The binder covers a mixed helix-and-loop surface of a DUF59 domain-containing protein from Acidobacteriota. Much of this surface is nonpolar and lies toward the target's C terminus, while a loop from the middle of the chain adds an acidic patch. The binder is a helical minibinder of 90 residues. All structures here were predicted, and each outcome reflects a computed assessment of the interface, not a measurement.

Target sequence: MSIEEIRRALRDCFHPALKLNVEALGLIDDIAVTVDQDAPGAGIPGVPKKHIIHLRLYRPTEDETATAMMTELIRNRLYGFPETGTVEITLLDGWTPQRLTDEAREQLAAQLRPQQLVQIKAKG

Starting binder sequence: SLSPELVRNIIAVMRELRREFRRLVRRLRRAERRGGRGAEREIARLEEQIREVKNQLVIIILGVLQVQDPPEDEELRRLMAEIKEEMRAN

Structure prediction before any mutation:
């Protein structure tokens, strides 16, 4: 599997509170893939290699529950690749709004429209 | 840009959410003081409600900052700073 395939899959993974995907939020610091030498069947001819996917991700908020849900969604999505052996996630501090993509910026600005503000109040 | 009418609407919504946040924190503190097994479910429920209000406030703050960082309106700027500190402290 390629880094590009993993990055594309991360677009399917949404932060549960912010409702924006991991890539759109600018959470991805680094993606690395290594061969899992300790996987069952490693080195046996005819057994497909398993990989360790290493993610370095920023926290966008202080909400630990949302972060845990997000990382679980990511693990579930990436385990959908047959080549995935293990997913290792390192959480980083220091995310800033400057990391947001144009897609995310537009969606967040839309939350300020009067109709959307009324919906936020109704939930409170 | 943030029109004056939009700024007033944002401030009103943020103040309403701030009042709800403070109300929930006071209830949480009272439940924690009571303690015991009966309070555990109430504490968990209040913590979830506080998280939801915090998330609503974060969404609004991020929305403002992507349009205007920092916002030119002094009241909005001050309110955002005060709310950020209150959320961090609780």
């Amino acid at each position: 599997m390629s880094i590009e395939e993993i990055r594309r899959a991360l677009r399917d993974c949404f932060h549960p509170a912010l409702k924006l995907n991991v890539e759109a939020l600018g959470l991805i610091d680094d993606i690395a893939v290594t061969v899992d030498q300790d996987a069952p069947g490693a080195g046996i001819p005819g057994v497909p290699k398993k990989h360790i996917i290493h993610l370095r991700l920023y926290r966008p908020t202080e909400d630990e529950t949302a972060t845990a849900m997000m990382t679980e969604l990511i693990r579930n999505r990436l385990y959908g690749f047959p080549e995935t052996g293990t997913v290792e996630i390192t959480l980083l501090d220091g995310w800033t709004p400057q990391r947001l993509t144009d897609e995310a910026r537009e969606q967040l600005a839309a939350q300020l429209r009067p109709q959307q503000l009324v919906q936020i109040k109704a939930k409170g | 840009s943030l029109s004056p009418e939009l700024v007033r609407n944002i401030i009103a919504v943020m103040r309403e959410l701030r009042r709800e946040f403070r109300r929930l924190v006071r209830r949480l503190r009272r439940a924690e003081r009571r303690g015991g097994r009966g309070a555990e479910r109430e504490i968990a429920r209040l913590e979830e409600q506080i998280r939801e209000v915090k998330n609503q406030l974060v969404i609004i703050i991020l929305g403002v900052l992507q349009v205007q960082d920092p916002p030119e309106d002094e009241e909005l700027r001050r309110l955002m700073a005060e709310i950020k500190e209150e959320m961090r402290a609780n």

In the starting design, binder helix 1 lay against target L112, L117 and K121. Helix 2 supplied the rest of the interface, reaching from target D63 to W95, P97 and the helix bearing R105 and L108. Each variant made one change in the binder and was compared with the working design, meaning the best design up to that point.

The first variant, L6->P, altered a helix 1 leucine that rested against target L112. Predicted binding was reduced. The complex could not be modelled with confidence, so no new contacts could be assigned. Proline lacks a backbone amide hydrogen, and it may have disturbed the helix as well as removing the leucine's packing.

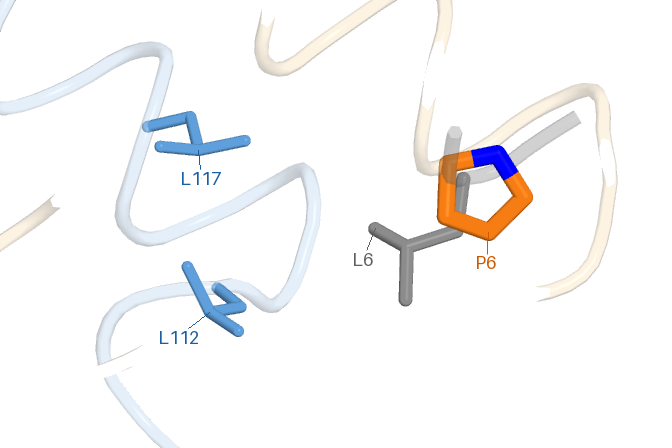
Binder change L6->P near target L112 and L117, with the old side chain in gray, the new one in orange and target residues in blue. Each close-up shows one of several predicted models, with close polar atoms joined by dashes; some don't hold up in repeat predictions, and the text doesn't count them.

On helix 2, Q66->W replaced a glutamine that lay against target R105. This variant ranked worse, and its placement on the target was uncertain. A rigid indole may be too bulky for the space beside the arginine.

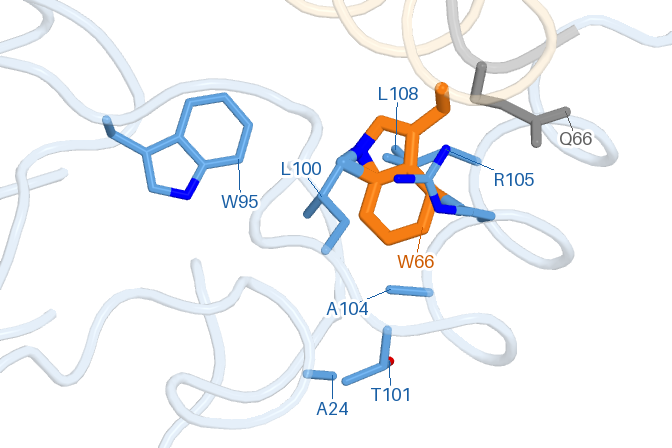
Q66->W and the surrounding target residues, including W95, L100, R105 and L108.

Q66->L exchanged the same neighbour of target R105 for a nonpolar residue of similar size. The result was a predicted loss, again without a dependable structure. Neither hydrophobic replacement had helped, which suggested that this position had little use for added nonpolar surface.

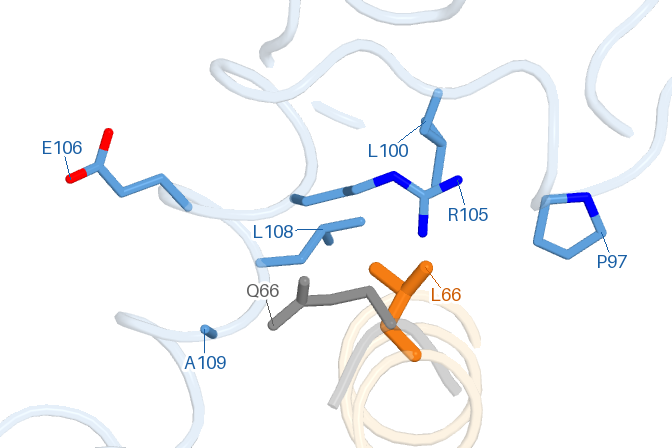
Q66->L among target P97, L100, R105 and L108.

With L6->W, the leucine touching target L112 became a large aromatic residue. The variant underperformed in silico. No reliable binding mode emerged, but the results for proline and tryptophan were both consistent with a preference for a moderately sized, helix-forming side chain.

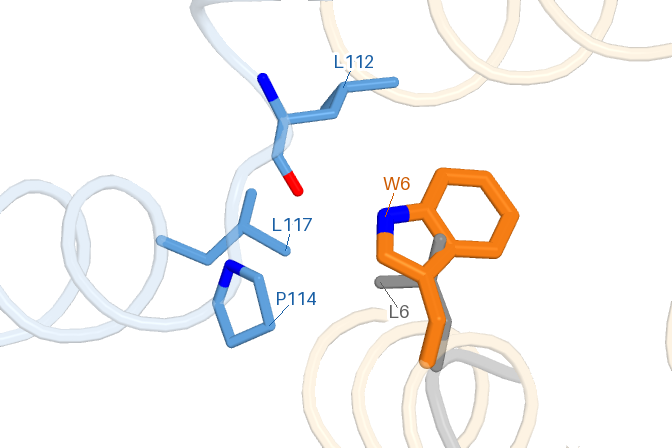
L6->W beside target L112, P114 and L117.

Q56->W placed tryptophan on helix 2, where glutamine had met target I120. The change was predicted to impair binding and left the docking ambiguous. Although isoleucine is a reasonable partner for an aromatic ring, there may have been too little room for one here.

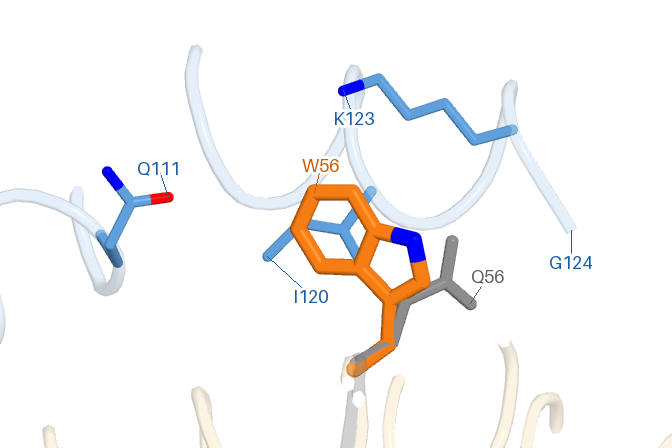
Q56->W superimposed on the earlier design's pose, with target Q111, I120 and K123.

In helix 1, V13->K substituted a long, charged side chain for a valine that contacted target L117 and K121. Predicted binding was greatly improved, and this variant became the working design. The lysine lay along target L117 and I120 and formed a hydrogen bond to the I120 backbone, while binder E16, L17 and E20 all gained contact with target A122. Lysine can pack through its methylene groups while its amine reaches a carbonyl oxygen. That combination probably helped hold the target's C-terminal tail along helix 1.

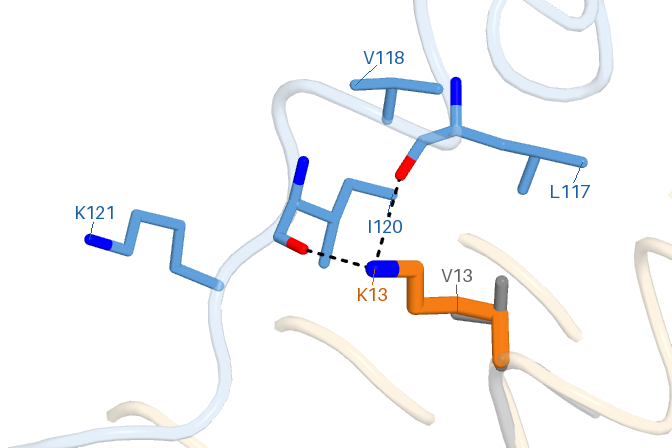
V13->K with target L117, V118, I120 and K121.

I60->V shortened by one carbon a helix 2 isoleucine that had packed against target I120. A large predicted loss followed, and the binder could no longer be placed reliably. Such sensitivity to a small change suggested that the full reach of isoleucine was needed to support the target's tail.

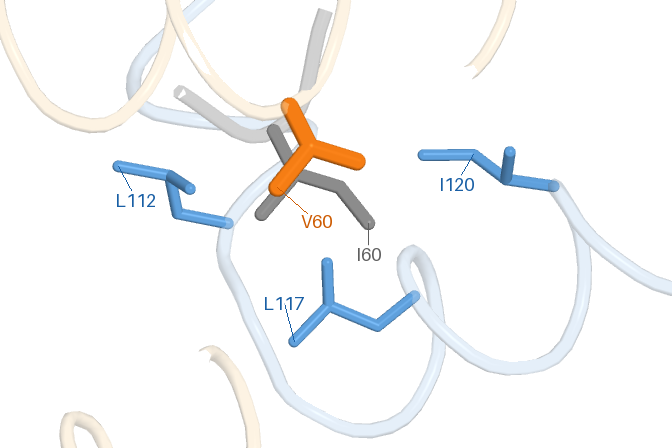
I60->V near target L112, L117 and I120.

K13->W removed the lysine that touched target L117 and bonded to the backbone of target I120. The variant ranked far worse and yielded no trustworthy complex. Tryptophan offers ample nonpolar surface, but its rigid ring presumably could not follow the lysine's path to the backbone.

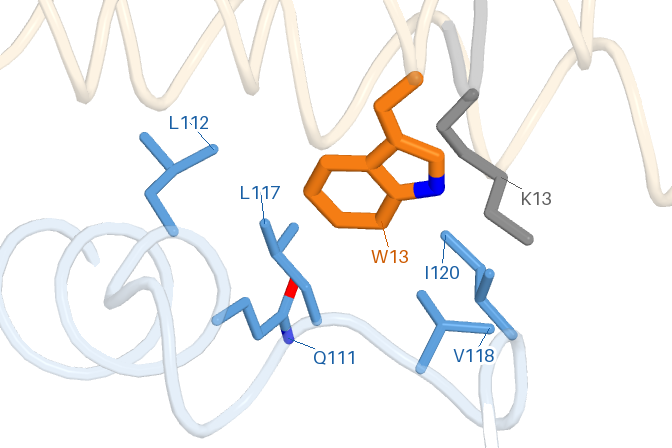
K13->W among target L112, L117, V118 and I120.

K13->R kept the positive charge at this position beside target L117 and I120. Predicted binding was reduced. Arginine packed against target L117 and Q119 and made hydrogen bonds to Q119 and the L117 backbone, in place of the bond to I120. Binder E16 and L17 lost target A122, and L17 also lost I120, although binder L65 gained contact with target P97 and binder Q66 gained hydrogen bonds with target R105. The location of the bond from position 13 therefore seemed to matter more than charge alone.

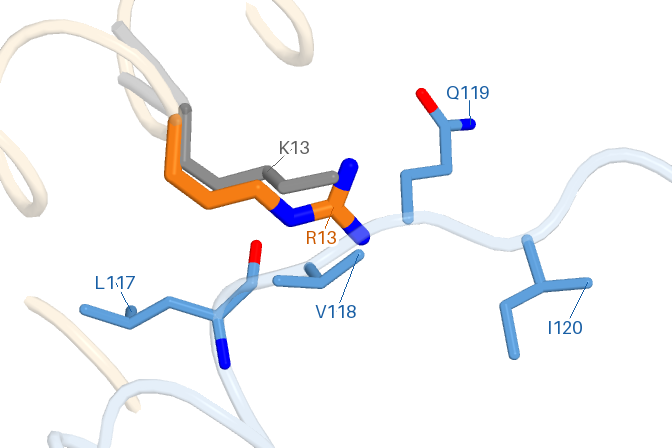
K13->R with target L117, V118, Q119 and I120.

R51->H changed a helix 2 arginine that formed a salt bridge with target D63 and also touched target T65. It was predicted to impair binding severely, and no arrangement of the two chains was well supported. Histidine is shorter and mostly uncharged at neutral pH, so it was probably a poor partner for the aspartate.

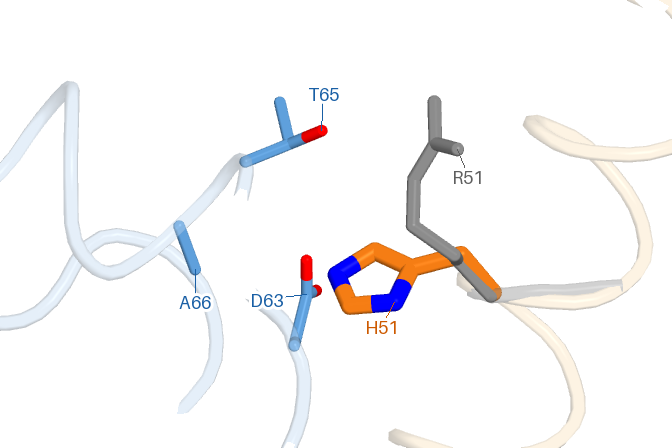
R51->H overlaid on the earlier design's pose, beside target D63, T65 and A66.

Further along helix 2, L62->M replaced a leucine seated against target P97 and L108. This variant underperformed by a wide margin in silico. Its structure was too uncertain to interpret, but since methionine is also nonpolar, the branched shape of leucine may have been what suited this patch.

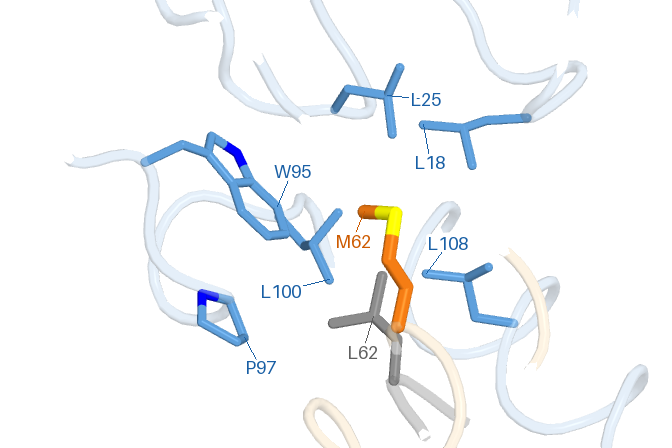
L62->M among target L18, W95, P97 and L108.

L6->W was then made in the design carrying K13, where the leucine still met target L112. Predicted binding was sharply reduced, with no credible docked model. Tryptophan was thus disfavored in both backgrounds, plausibly because of its bulk.

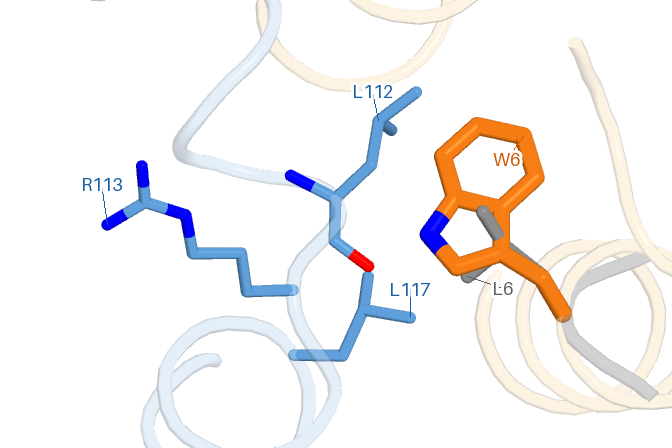
L6->W placed on the earlier design's pose, with target L112, R113 and L117.

Q66->S shortened a glutamine that, in the working design, contacted target L100, R105 and L108 and formed a hydrogen bond to R105. The change brought a large predicted gain and was carried forward alongside K13. Serine retained only the packing against target R105, but binder L62 now reached target L18, and binder L65 reached target P97. A small polar residue may have let this part of helix 2 settle more closely on the target, an explanation that also fitted the losses with tryptophan and leucine.

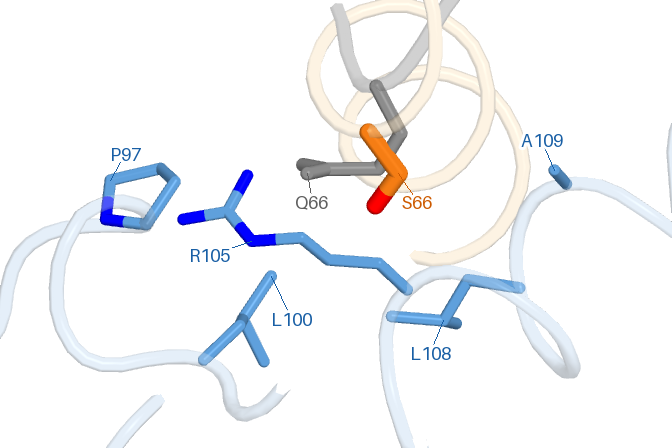
Q66->S near target P97, L100, R105 and L108.

I10->W enlarged a helix 1 isoleucine that leaned on target L112. The variant ranked far worse than the new working design. Tryptophan touched both L112 and L117 of the target, but binder K13 lost its contact with target L117 and its bond to the I120 backbone, and binder L17 lost target A122. The ring appeared to gain its own contact by displacing more valuable ones.

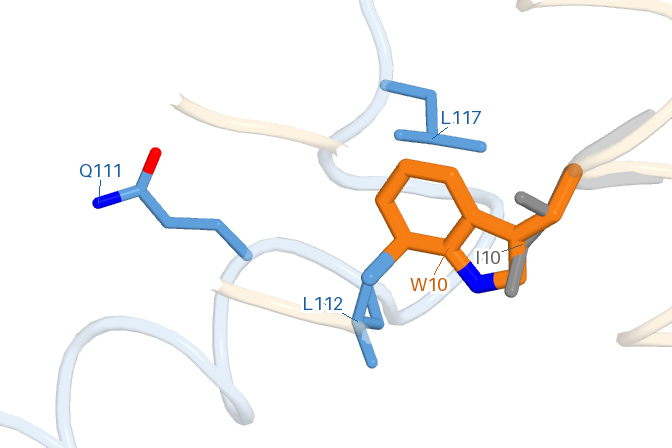
I10->W beside target Q111, L112 and L117.

I10->M offered target L112 a flexible, unbranched side chain in place of the same isoleucine. Predicted binding was reduced, though less than with tryptophan. Methionine kept the contact with target L112, yet binder K13 lost its packing on target L117 and I120 along with its hydrogen bond. Both results suggested that the compact isoleucine allowed the lysine, about one helical turn away, to engage the tail.

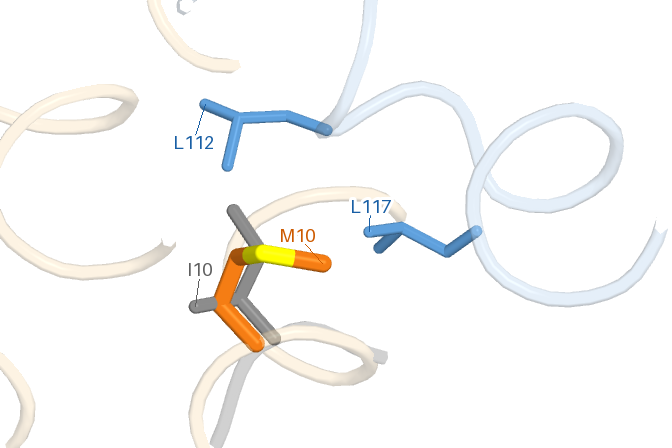
I10->M with target L112 and L117.

R23->E reversed the charge of a helix 1 residue that only grazed target K123. Predicted binding was essentially unchanged, and the change was not retained. The glutamate found no stable partner on the target, and binder R51 lost contact with target T65. Position 23 was probably too peripheral for an opposite charge to pair usefully with the target lysine.

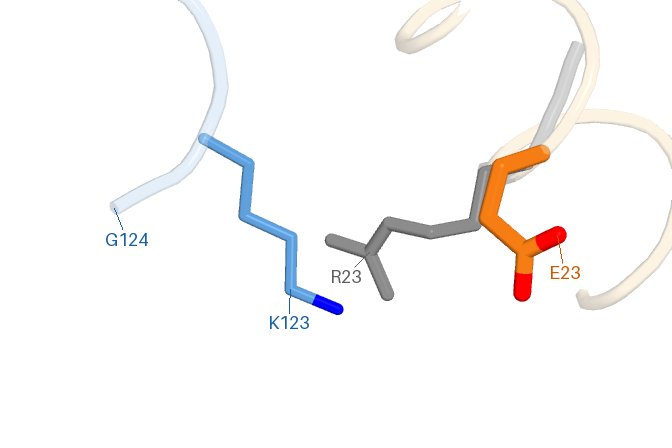
R23->E near target K123 and G124.

Near the end of helix 2, V67->M lengthened a valine that sat against target A109. The variant underperformed in silico. Methionine reached target L112 as well as A109, binder L6 and I60 gained target P114 and L112 respectively, and binder R51 regained a salt bridge with target D63. However, the contacts of binder L62 with target L18 and binder L65 with target P97, both of which had appeared with S66, were lost. The longer side chain may have shifted the helix away from that patch.

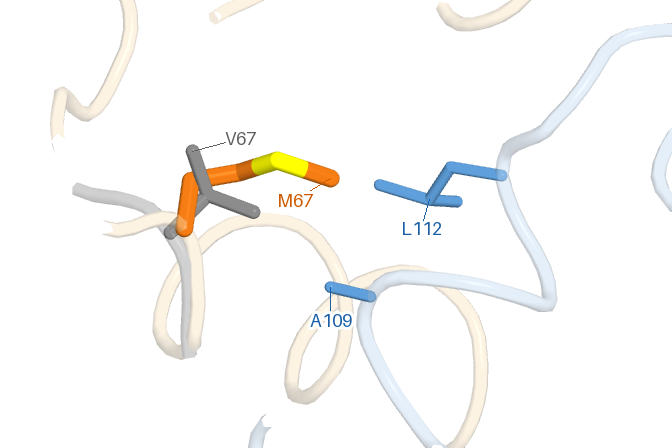
V67->M beside target A109 and L112.

On helix 3, R88->L replaced an arginine in marginal contact with target E62. The variant ranked about the same, so the working design stood. Leucine did pack against the target glutamate, but a nonpolar contact with a charged loop residue would be expected to contribute little.

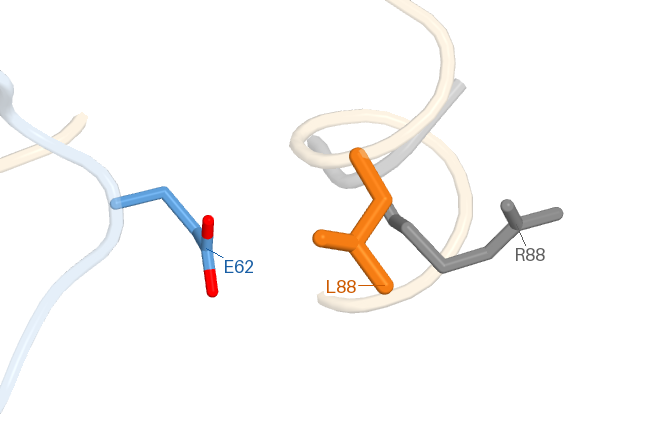
R88->L with target E62.

D69->E added a methylene group to a binder loop residue that had no persistent contact with the target. There was no appreciable predicted gain or loss, and aspartate was kept. Glutamate likewise made no lasting contact, consistent with a position outside the interface.

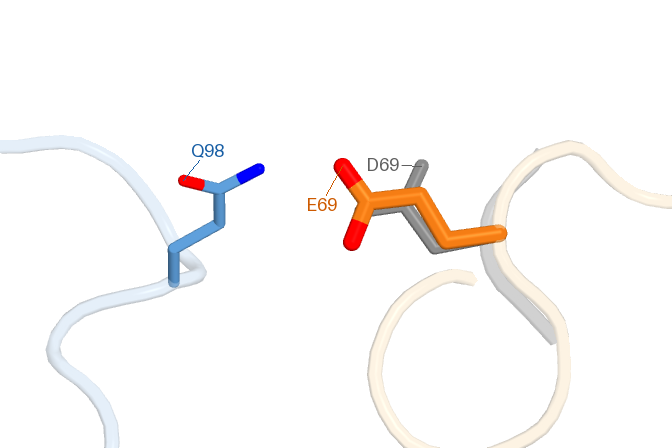
D69->E shown with target Q98.

The best design of the series carried V13->K/Q66->S. It ranked far better than the starting design, and its interface was predicted with confidence.

Final binder sequence: SLSPELVRNIIAKMRELRREFRRLVRRLRRAERRGGRGAEREIARLEEQIREVKNQLVIIILGVLSVQDPPEDEELRRLMAEIKEEMRAN

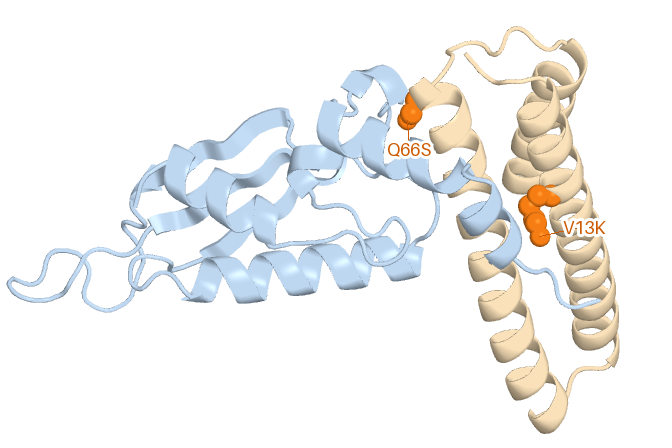
The whole final complex, with the target in pale blue, the binder in pale orange and the side chains introduced by V13->K/Q66->S as orange spheres.

For this target, the predictions favor a binder that holds the C-terminal tail while seating a helix closely on the nonpolar patch around target P97. On helix 1, the preferred residue at position 13 is lysine, which packs against target L117 and I120 and bonds to the I120 backbone. Binder E16, L17 and E20 extend the contact to target A122, and a compact isoleucine at position 10 covers target L112 without disturbing the lysine. Leucine was the best residue tried at position 6, although it was not among the final design's main contacts.

On helix 2, the predictions favor arginine at position 51 beside target D63 and T65, isoleucine at 60 against target L117 and I120, and leucine at 62 against target L18, W95, P97 and L108. Small side chains suit the end of this helix, with serine at 66 facing target R105 and valine at 67 facing target A109. Binder N55, I59 and L65 also lie in the interface but were never varied, whereas the changes at positions 23, 69 and 88 made little difference.

The choices to avoid, according to the models, are tryptophan at binder positions 6, 10, 13, 56 and 66, proline at 6, histidine at 51 and leucine at 66. Even conservative replacements at 10, 13, 60, 62 and 67 reduced predicted binding. A side chain that preserves its neighbours' contacts appears to serve this surface better than one that adds contacts at their expense.